Scientist: The target is the epsilon chain of ATP synthase from Gammaproteobacteria, and the binder is a nanobody, numbered sequentially rather than by an antibody scheme.

Target: MAAMTVHLDIVSAEKSIFNGRVSHLQVSGAEGELGIMPGHTPLLTMIKPGMARIIKQNEEEEVFYLSGGMLEVQHSSVSVLADVVMRADEIDEQAALESKKRAEALMAEAGADFNYEAAMVELSKAMAQLRVVETIKKNIAR

Starting nanobody: DVQLQESGGGLVQAGGSLRLSCAASGSTSIIKAMGWWRQAPGKEREFVARILRNGEITLADSVKGRFTISIDSAENTLALQMNRLKPEDTAVYYCFAFGRDLYWGQGTQVTVSS

Modelled complex:
Amino acid sequence: MAAMTVHLDIVSAEKSIFNGRVSHLQVSGAEGELGIMPGHTPLLTMIKPGMARIIKQNEEEEVFYLSGGMLEVQHSSVSVLADVVMRADEIDEQAALESKKRAEALMAEAGADFNYEAAMVELSKAMAQLRVVETIKKNIAR
Amino acid sequence: DVQLQESGGGLVQAGGSLRLSCAASGSTSIIKAMGWWRQAPGKEREFVARILRNGEITLADSVKGRFTISIDSAENTLALQMNRLKPEDTAVYYCFAFGRDLYWGQGTQVTVSS
């Protein structure tokens, strides 16, 4: 009994991070979480900073941090393009906590003009990195 | 804001060649990737080719060896050289640019006759 699969390429700005067959990809789209499965209609859309979750052909789950980017879905393959892609072991948890704190401090300066959008982006990236780390810790403890 | 303008489409015999161009204007410094998708009559849109800011190129399997994508960064002009065209290449070809947002051109018709 073989699961349906589609080819997935996850690419950062400078290198391929994952290339293989998957039965499911979940990413944070502009309007919410997107689930991509074999047979999904063609789509080109933006990805928000967040966690990417895949189910590989061997049924193992893998998670990545994505800094945001673009999702390209075609009939037989899927591409994820992001500036930064990290596996859990590439994430500096302390640096992510510091980035979260810094973004929260900037947002708390509410009368300080127009860096709010930049601070929200920084916060989203930091929280996504922390979520990936937490997810892996949870998977290991099982 | 980025605006995209395609040109170069037309009618060509099978085996022939066409060169499509896509001129980008506006806030072009934010562009991270450009490329082409196409839509044939009665079919879903499909990926054709993409080039990243670092020069890395990806082509759909159906066009590898026949199509070449390039960009003139000084003029922010994307090109798609299409050789050995087949009737199944007939489609409207759309230029896209990815940056802070995703931008699309209006499309240019390519018709390949047998």
């Amino acid at each position: 009994m073989a699961a349906m699969t589609v080819h997935l390429d996850i690419v950062s700005a400078e290198k391929s991070i994952f290339n293989g067959r998957v039965s499911h990809l979940q990413v944070s789209g502009a309007e919410g979480e997107l689930g991509i499965m074999p047979g999904h209609t063609p789509l080109l859309t933006m990805i928000k900073p967040g966690m990417a979750r895949i189910i590989k052909q061997n049924e193992e789950e893998e998670v990545f941090y994505l800094s945001g980017g673009m999702l390209e879905v075609q009939h037989s393959s899927v591409s994820v393009l992001a500036d930064v892609v990290m596996r859990a072991d590439e994430i500096d948890e302390q640096a992510a906590l510091e980035s979260k704190k810094r973004a929260e401090a900037l947002m708390a300066e509410a009368g300080a003009d127009f860096n709010y959008e930049a601070a929200m982006v920084e916060l989203s990236k930091a929280m996504a990195q922390l979520r990936v780390v937490e997810t892996i810790k949870k998977n290991i403890a099982r | 804001d980025v605006q995209l303008q395609e040109s170069g489409g037309g009618l060509v015999q099978a085996g022939g060649s066409l060169r499509l161009s896509c001129a980008a204007s506006g806030s072009t410094s934010i562009i991270k990737a450009m490329g082409w998708w196409r839509q044939a009559p009665g079919k879903e849109r499909e990926f054709v080719a993409r080039i990243l800011r670092n020069g890395e190129i990806t082509l759909a399997d159906s066009v590898k060896g026949r199509f070449t994508i390039s960009i003139d960064s000084a003029e922010n002009t994307l090109a798609l050289q299409m050789n050995r065209l087949k009737p199944e290449d007939t489609a409207v070809y759309y230029c896209f640019a990815f940056g802070r947002d995703l931008y699309w051109g209006q499309g240019t018709q390519v018709t390949v006759s047998s």

Where is the site?

Colleague: Mostly on strands, where the target's hydrophobic L44, M46, M70 and L81 lie near its acidic E72 and D83. The nanobody's CDR3 and framework cover much of the hydrophobic surface, while its R50 pairs with E72 and its K32 with D83. All structures and outcomes here are computed, with no experiment behind them.

Scientist: Should the binder substitution E56K go into affinity maturation?

Colleague: Yes, it is predicted to boost binding. In CDR2, E56 has no lasting contact, whereas K56 forms a salt bridge with the target's D9. A positive side chain plausibly suits this acidic spot better than a negative one. This becomes the parent sequence, the best so far, on which the next trial builds.

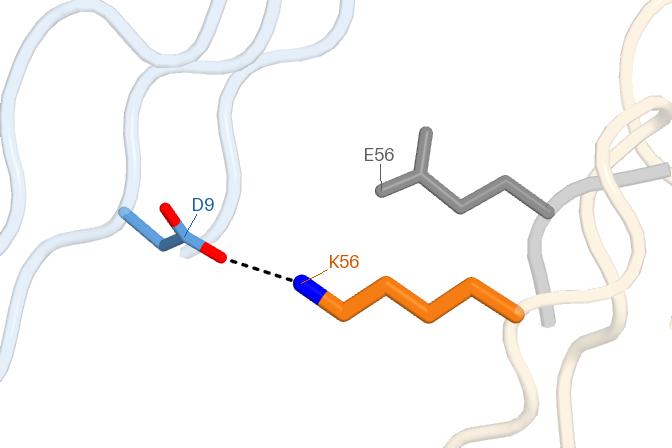
E56K beside the target's D9, with the old side chain gray, the new one orange and target residues blue. Dashes in these pictures mark polar contacts in a single prediction; only those that persist from model to model count as bonds in the text.

Scientist: Would dropping L52W/F98L/L102F mean missing a better binder?

Colleague: No, predicted binding declines sharply. In the parent, CDR2's L52 rests on the target's L81, while CDR3's F98 and L102 cover the patch around M46. The variant cannot be placed reliably, so contacts don't reveal which substitution is responsible.

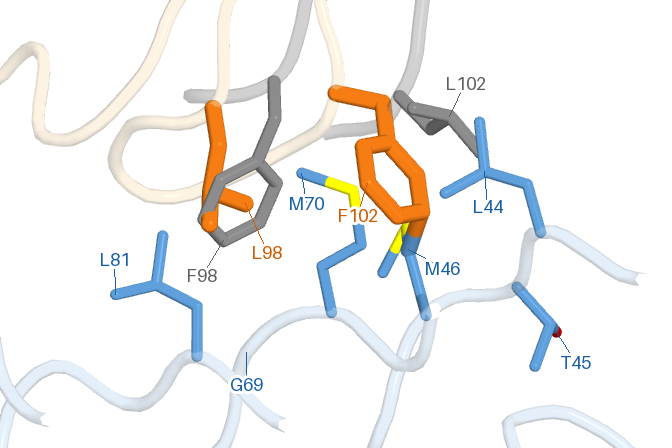
L102F and F98L with the target's L44, T45, M46, G69, M70 and L81.

Scientist: What happens to binding with N54A/F98W/L102I?

Colleague: It is expected to improve. W98 keeps the target's M46, G69 and M70 and also reaches L81 and A82. I102 adds M70 to its contacts with L44, T45 and M46. In CDR2, where N54 had no stable partner, A54 lies against the target's E14 and makes a backbone hydrogen bond to it. Fuller coverage probably helps, though no substitution earns the credit alone. All three join the parent sequence.

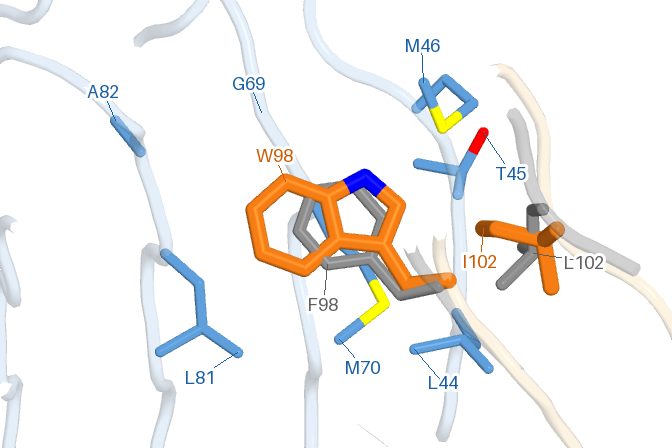
F98W and L102I with the target's L44, T45, M46, G69, M70, L81 and A82.

Scientist: How does L52Y/K56N/T58L stack up against the parent sequence?

Colleague: Far behind in predicted binding. L52, which now rests on the target's E14, gives way to a tyrosine that contacts S12, A13 and L81 and hydrogen-bonds to the A82 backbone. But N56 loses the D9 salt bridge and the backbone bond to E14, A54 stops nestling against E14, and L58 only skims the target. The new contacts apparently cannot repay those losses.

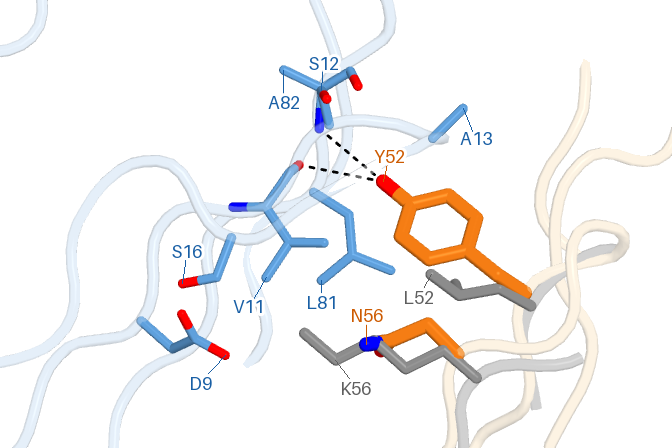
L52Y and K56N with target residues including D9, V11, S12, A13, L81 and A82.

Scientist: Does D101N bind more tightly than the parent?

Colleague: No, modelled binding is essentially unchanged. Either side chain at this CDR3 position just brushes the target's M46, so the charge seems to matter little. D101 stays.

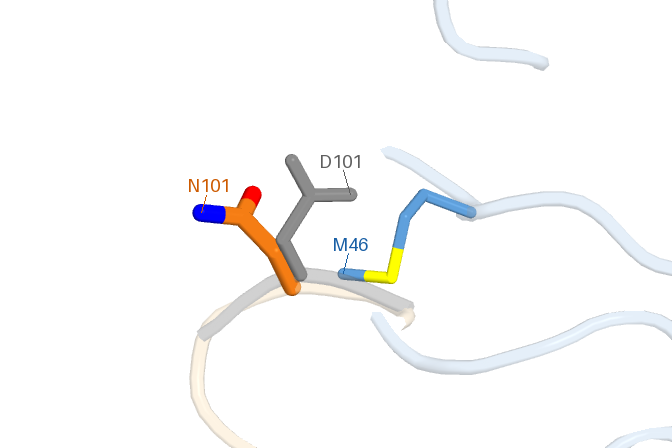
D101N near the target's M46.

Scientist: Should R100K go into affinity maturation?

Colleague: It's optional, as predicted binding is about the same. This neighbouring CDR3 residue stays positive and keeps only a glancing contact with the target's M46. The parent retains R100.

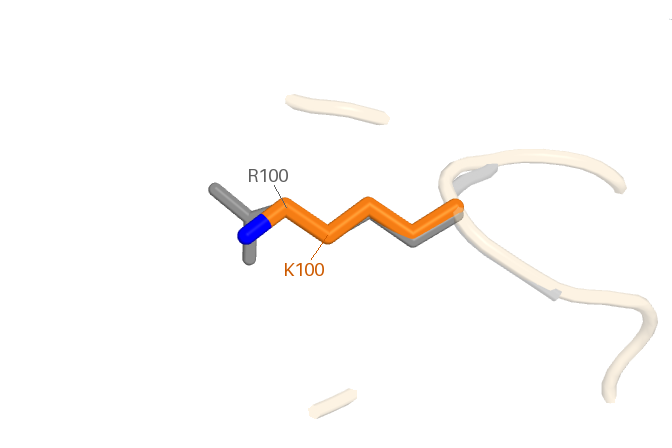
R100K, with no target residue close enough to be drawn.

Scientist: If I leave out L52I/D101Q/I102L, do I miss a better binder?

Colleague: No, computed binding falls steeply. Q101 remains peripheral, and L102 touches the same target residues as I102. The clearest change is that I52 leaves the target's E14 and only grazes A13 and L81. Branching nearer the backbone may fit poorly there, but this trial doesn't isolate it.

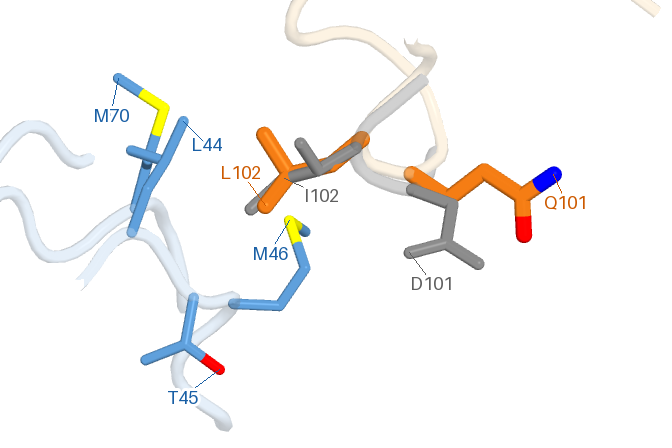
I102L and D101Q with the target's L44, T45, M46 and M70.

Scientist: What does K56E/F96Y/G99D do to binding?

Colleague: It is predicted to deteriorate greatly. In CDR3, Y96 keeps the target's L44 and M70 and adds a hydrogen bond to E72, while D99 finds no partner. E56 gives up both D9 and E14, and framework W37 loses the target's L43. Reversing the earlier E56K gain probably contributes, and extra negative charge may sit badly against an acidic site.

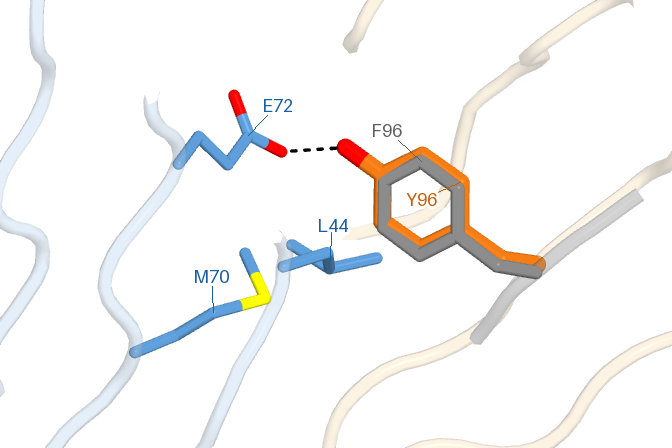
F96Y with the target's L44, M70 and E72.

Scientist: Where does R50Q/G99A/I102L stand against the parent?

Colleague: Far behind in the predictions, with no dependable binding position. The parent's R50, in CDR2, lies against the target's E72 and L81, forms a salt bridge with E72 and hydrogen-bonds to S79. Neutral glutamine cannot make that salt bridge, which makes it a suspect, though the other substitutions may contribute.

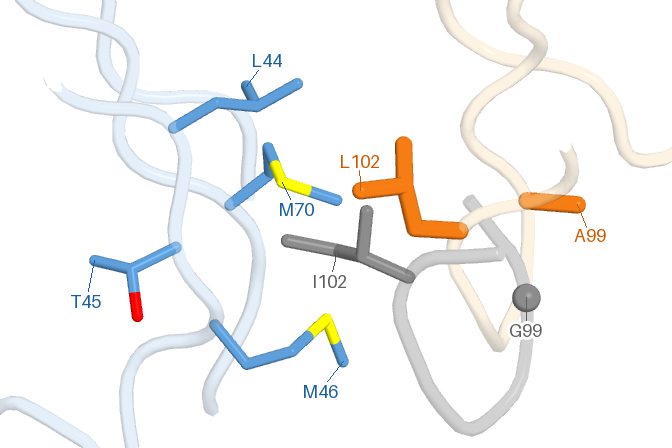
I102L and G99A with the target's L44, T45, M46 and M70.

Scientist: Is L52I/G55L/G99D a tighter binder than the parent?

Colleague: No, it is modelled as much weaker. I52 settles on the target's L81 instead of E14, L55 loses glycine's light touch on E14, and A54 no longer rests against it. D99 again has no partner. CDR2 seems to slip from E14, perhaps because the loop needs leucine's shape, glycine's flexibility or both.

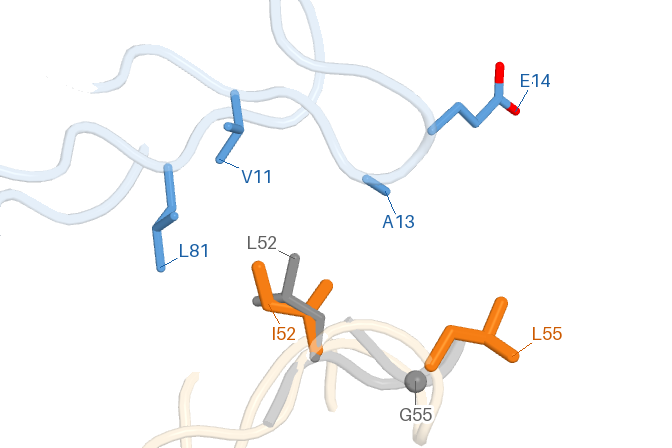
L52I and G55L with the target's V11, A13, E14 and L81.

Scientist: Does R50Y belong in affinity maturation?

Colleague: No, it is predicted to undermine binding badly, and the model finds no trustworthy arrangement for the complex. This time position 50 changes alone. Tyrosine offers bulk and a hydroxyl but no positive charge for the target's E72, suggesting that arginine's charge and reach anchor the interface.

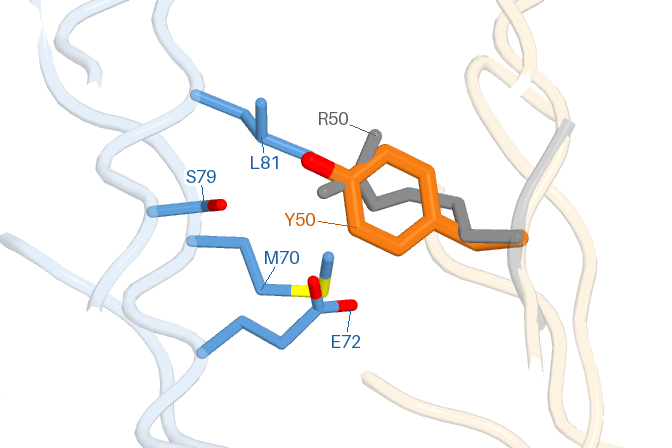
R50Y laid onto the parent's pose, with the target's M70, E72, S79 and L81.

Scientist: Would I lose a better binder by dropping W98L?

Colleague: No, expected binding declines sharply. Leucine still touches the target's M46 and M70 but lets go of G69, L81 and A82. Being hydrophobic is apparently not enough here, where a broad aromatic ring can span more of the patch.

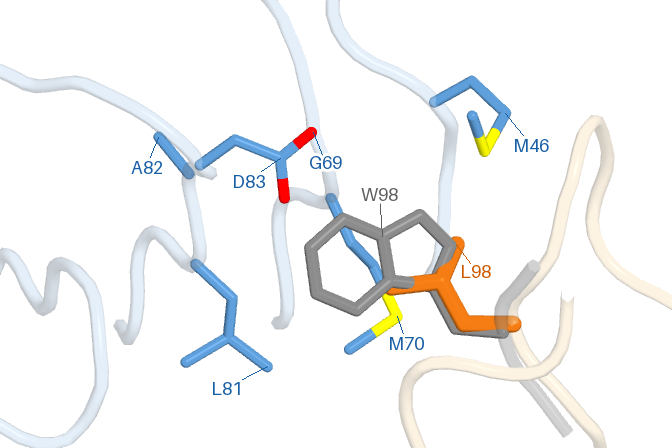
W98L with the target's M46, G69, M70, L81, A82 and D83.

Scientist: How does binding respond to L52P/G99V/R100G?

Colleague: It is computed to worsen greatly, and the binder's placement becomes uncertain. Of the old residues, only L52 has a firm contact, with the target's E14. Proline could distort CDR2, and moving glycine along CDR3 could reshape that loop, but there are no reliable new contacts to test either idea.

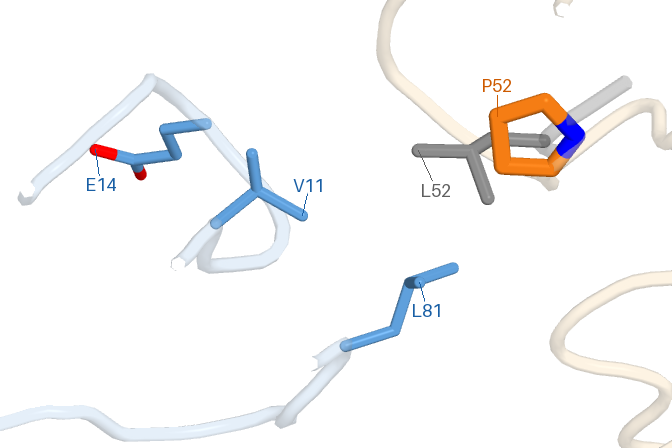
L52P with the target's V11, E14 and L81.

Scientist: How does I30S/T58N/G99A compare with the parent?

Colleague: It comes out ahead in predicted binding. In CDR2, where T58 had no persistent contact, N58 donates a hydrogen bond to the target's E72, although R50 loses its bond to S79. Positions 30, in CDR1, and 99 make no steady contact before or after. The new bond is the visible explanation, but indirect effects of the others remain possible. All three are carried forward.

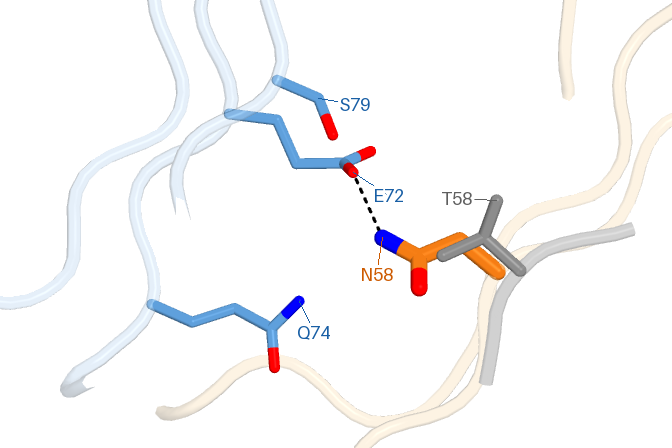
T58N with the target's E72, Q74 and S79.

Scientist: Does R50M/F96Y/I102P bind more tightly than this parent?

Colleague: No, it is predicted to be far weaker, with no convincing docked position. Methionine cannot replace R50's salt bridge to the target's E72, and proline may bend CDR3 where I102 covers L44, T45, M46 and M70. Y96 adds a hydroxyl beside that patch. Their effects can't be separated.

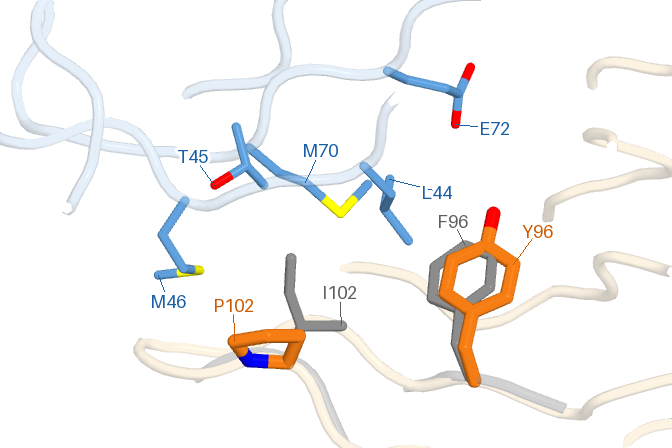
I102P and F96Y laid onto the parent's pose, with the target's L44, T45, M46, M70 and E72.

Scientist: Should L52F go forward into affinity maturation?

Colleague: No, it greatly undermines modelled binding, leaving the binder without a credible placement. L52 rests against the target's E14, and a rigid ring may be too bulky for that space, though contacts can't confirm it.

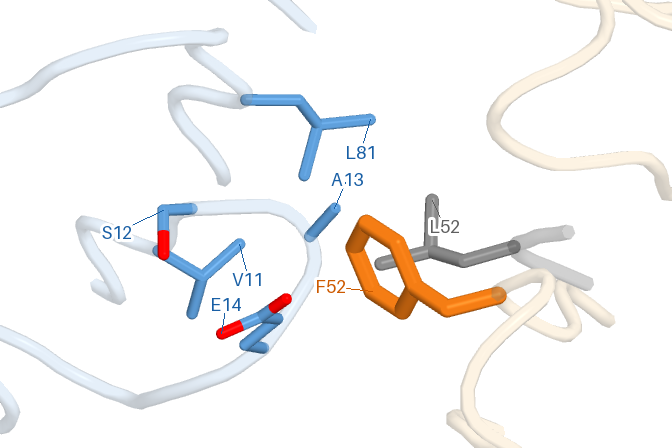
L52F with the target's V11, S12, A13, E14 and L81.

Scientist: Would skipping L52N mean missing a better binder?

Colleague: No, predicted binding declines, though less severely than with phenylalanine. N52 merely grazes the target's A13, A54 loses its hold on E14, and K56 loses its backbone bond to E14. Asparagine is near leucine in size but polar, so leucine's hydrophobic shape probably helps seat the whole loop.

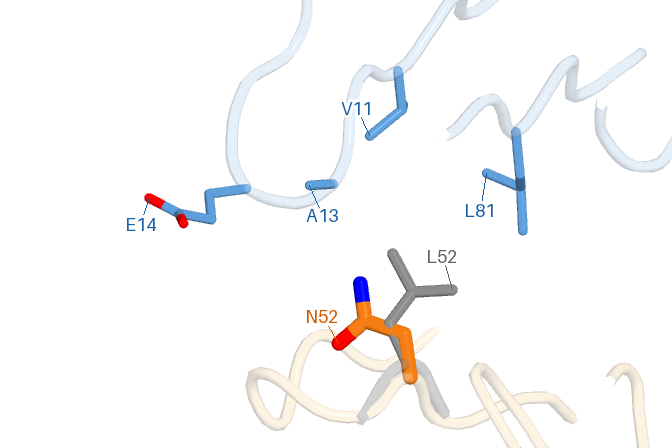
L52N with the target's V11, A13, E14 and L81.

Scientist: Which design is best overall?

Colleague: The one carrying I30S/N54A/E56K/T58N/F98W/G99A/L102I. It is predicted to bind far better than the start, with a confidently modelled interface.

Final nanobody: DVQLQESGGGLVQAGGSLRLSCAASGSTSSIKAMGWWRQAPGKEREFVARILRAGKINLADSVKGRFTISIDSAENTLALQMNRLKPEDTAVYYCFAWARDIYWGQGTQVTVSS

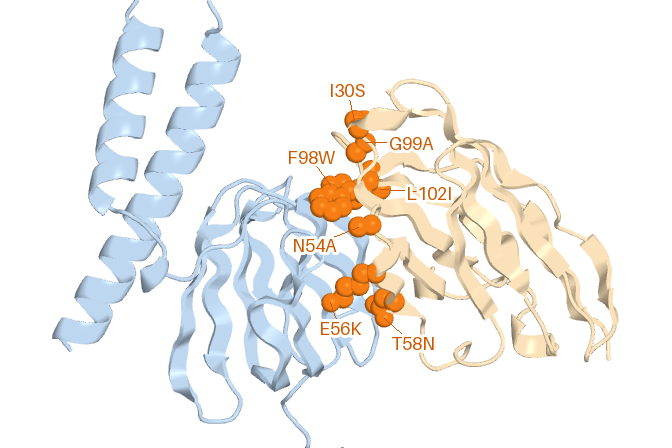
The final complex, target pale blue and binder pale orange, with side chains that differ from the start as orange spheres.

Scientist: So what does this target want from a binder?

Colleague: The predictions favor hydrophobic coverage flanked by partners for the target's acidic residues. The binder's F96, W98 and I102 cover the patch formed by L44, M46, M70 and L81, with a large aromatic preferred at 98. Framework W37, E44, F47 and W104 extend the interface, though no trial changes them.

For the acids, the predictions favor the binder's R50 and N58 at E72 and its K56 at D9, alongside the untested pairing of K32 with D83. CDR2 holds the target's E14 through R53, A54 and K56, apparently supported by L52. Binder positions 100 and 101 tolerate conservative changes.

The models argue against replacing R50, putting an acid at 56 or shrinking 98 to leucine. They also favor keeping leucine at 52, since every alternative tried there, alone or in combination, lowers predicted binding.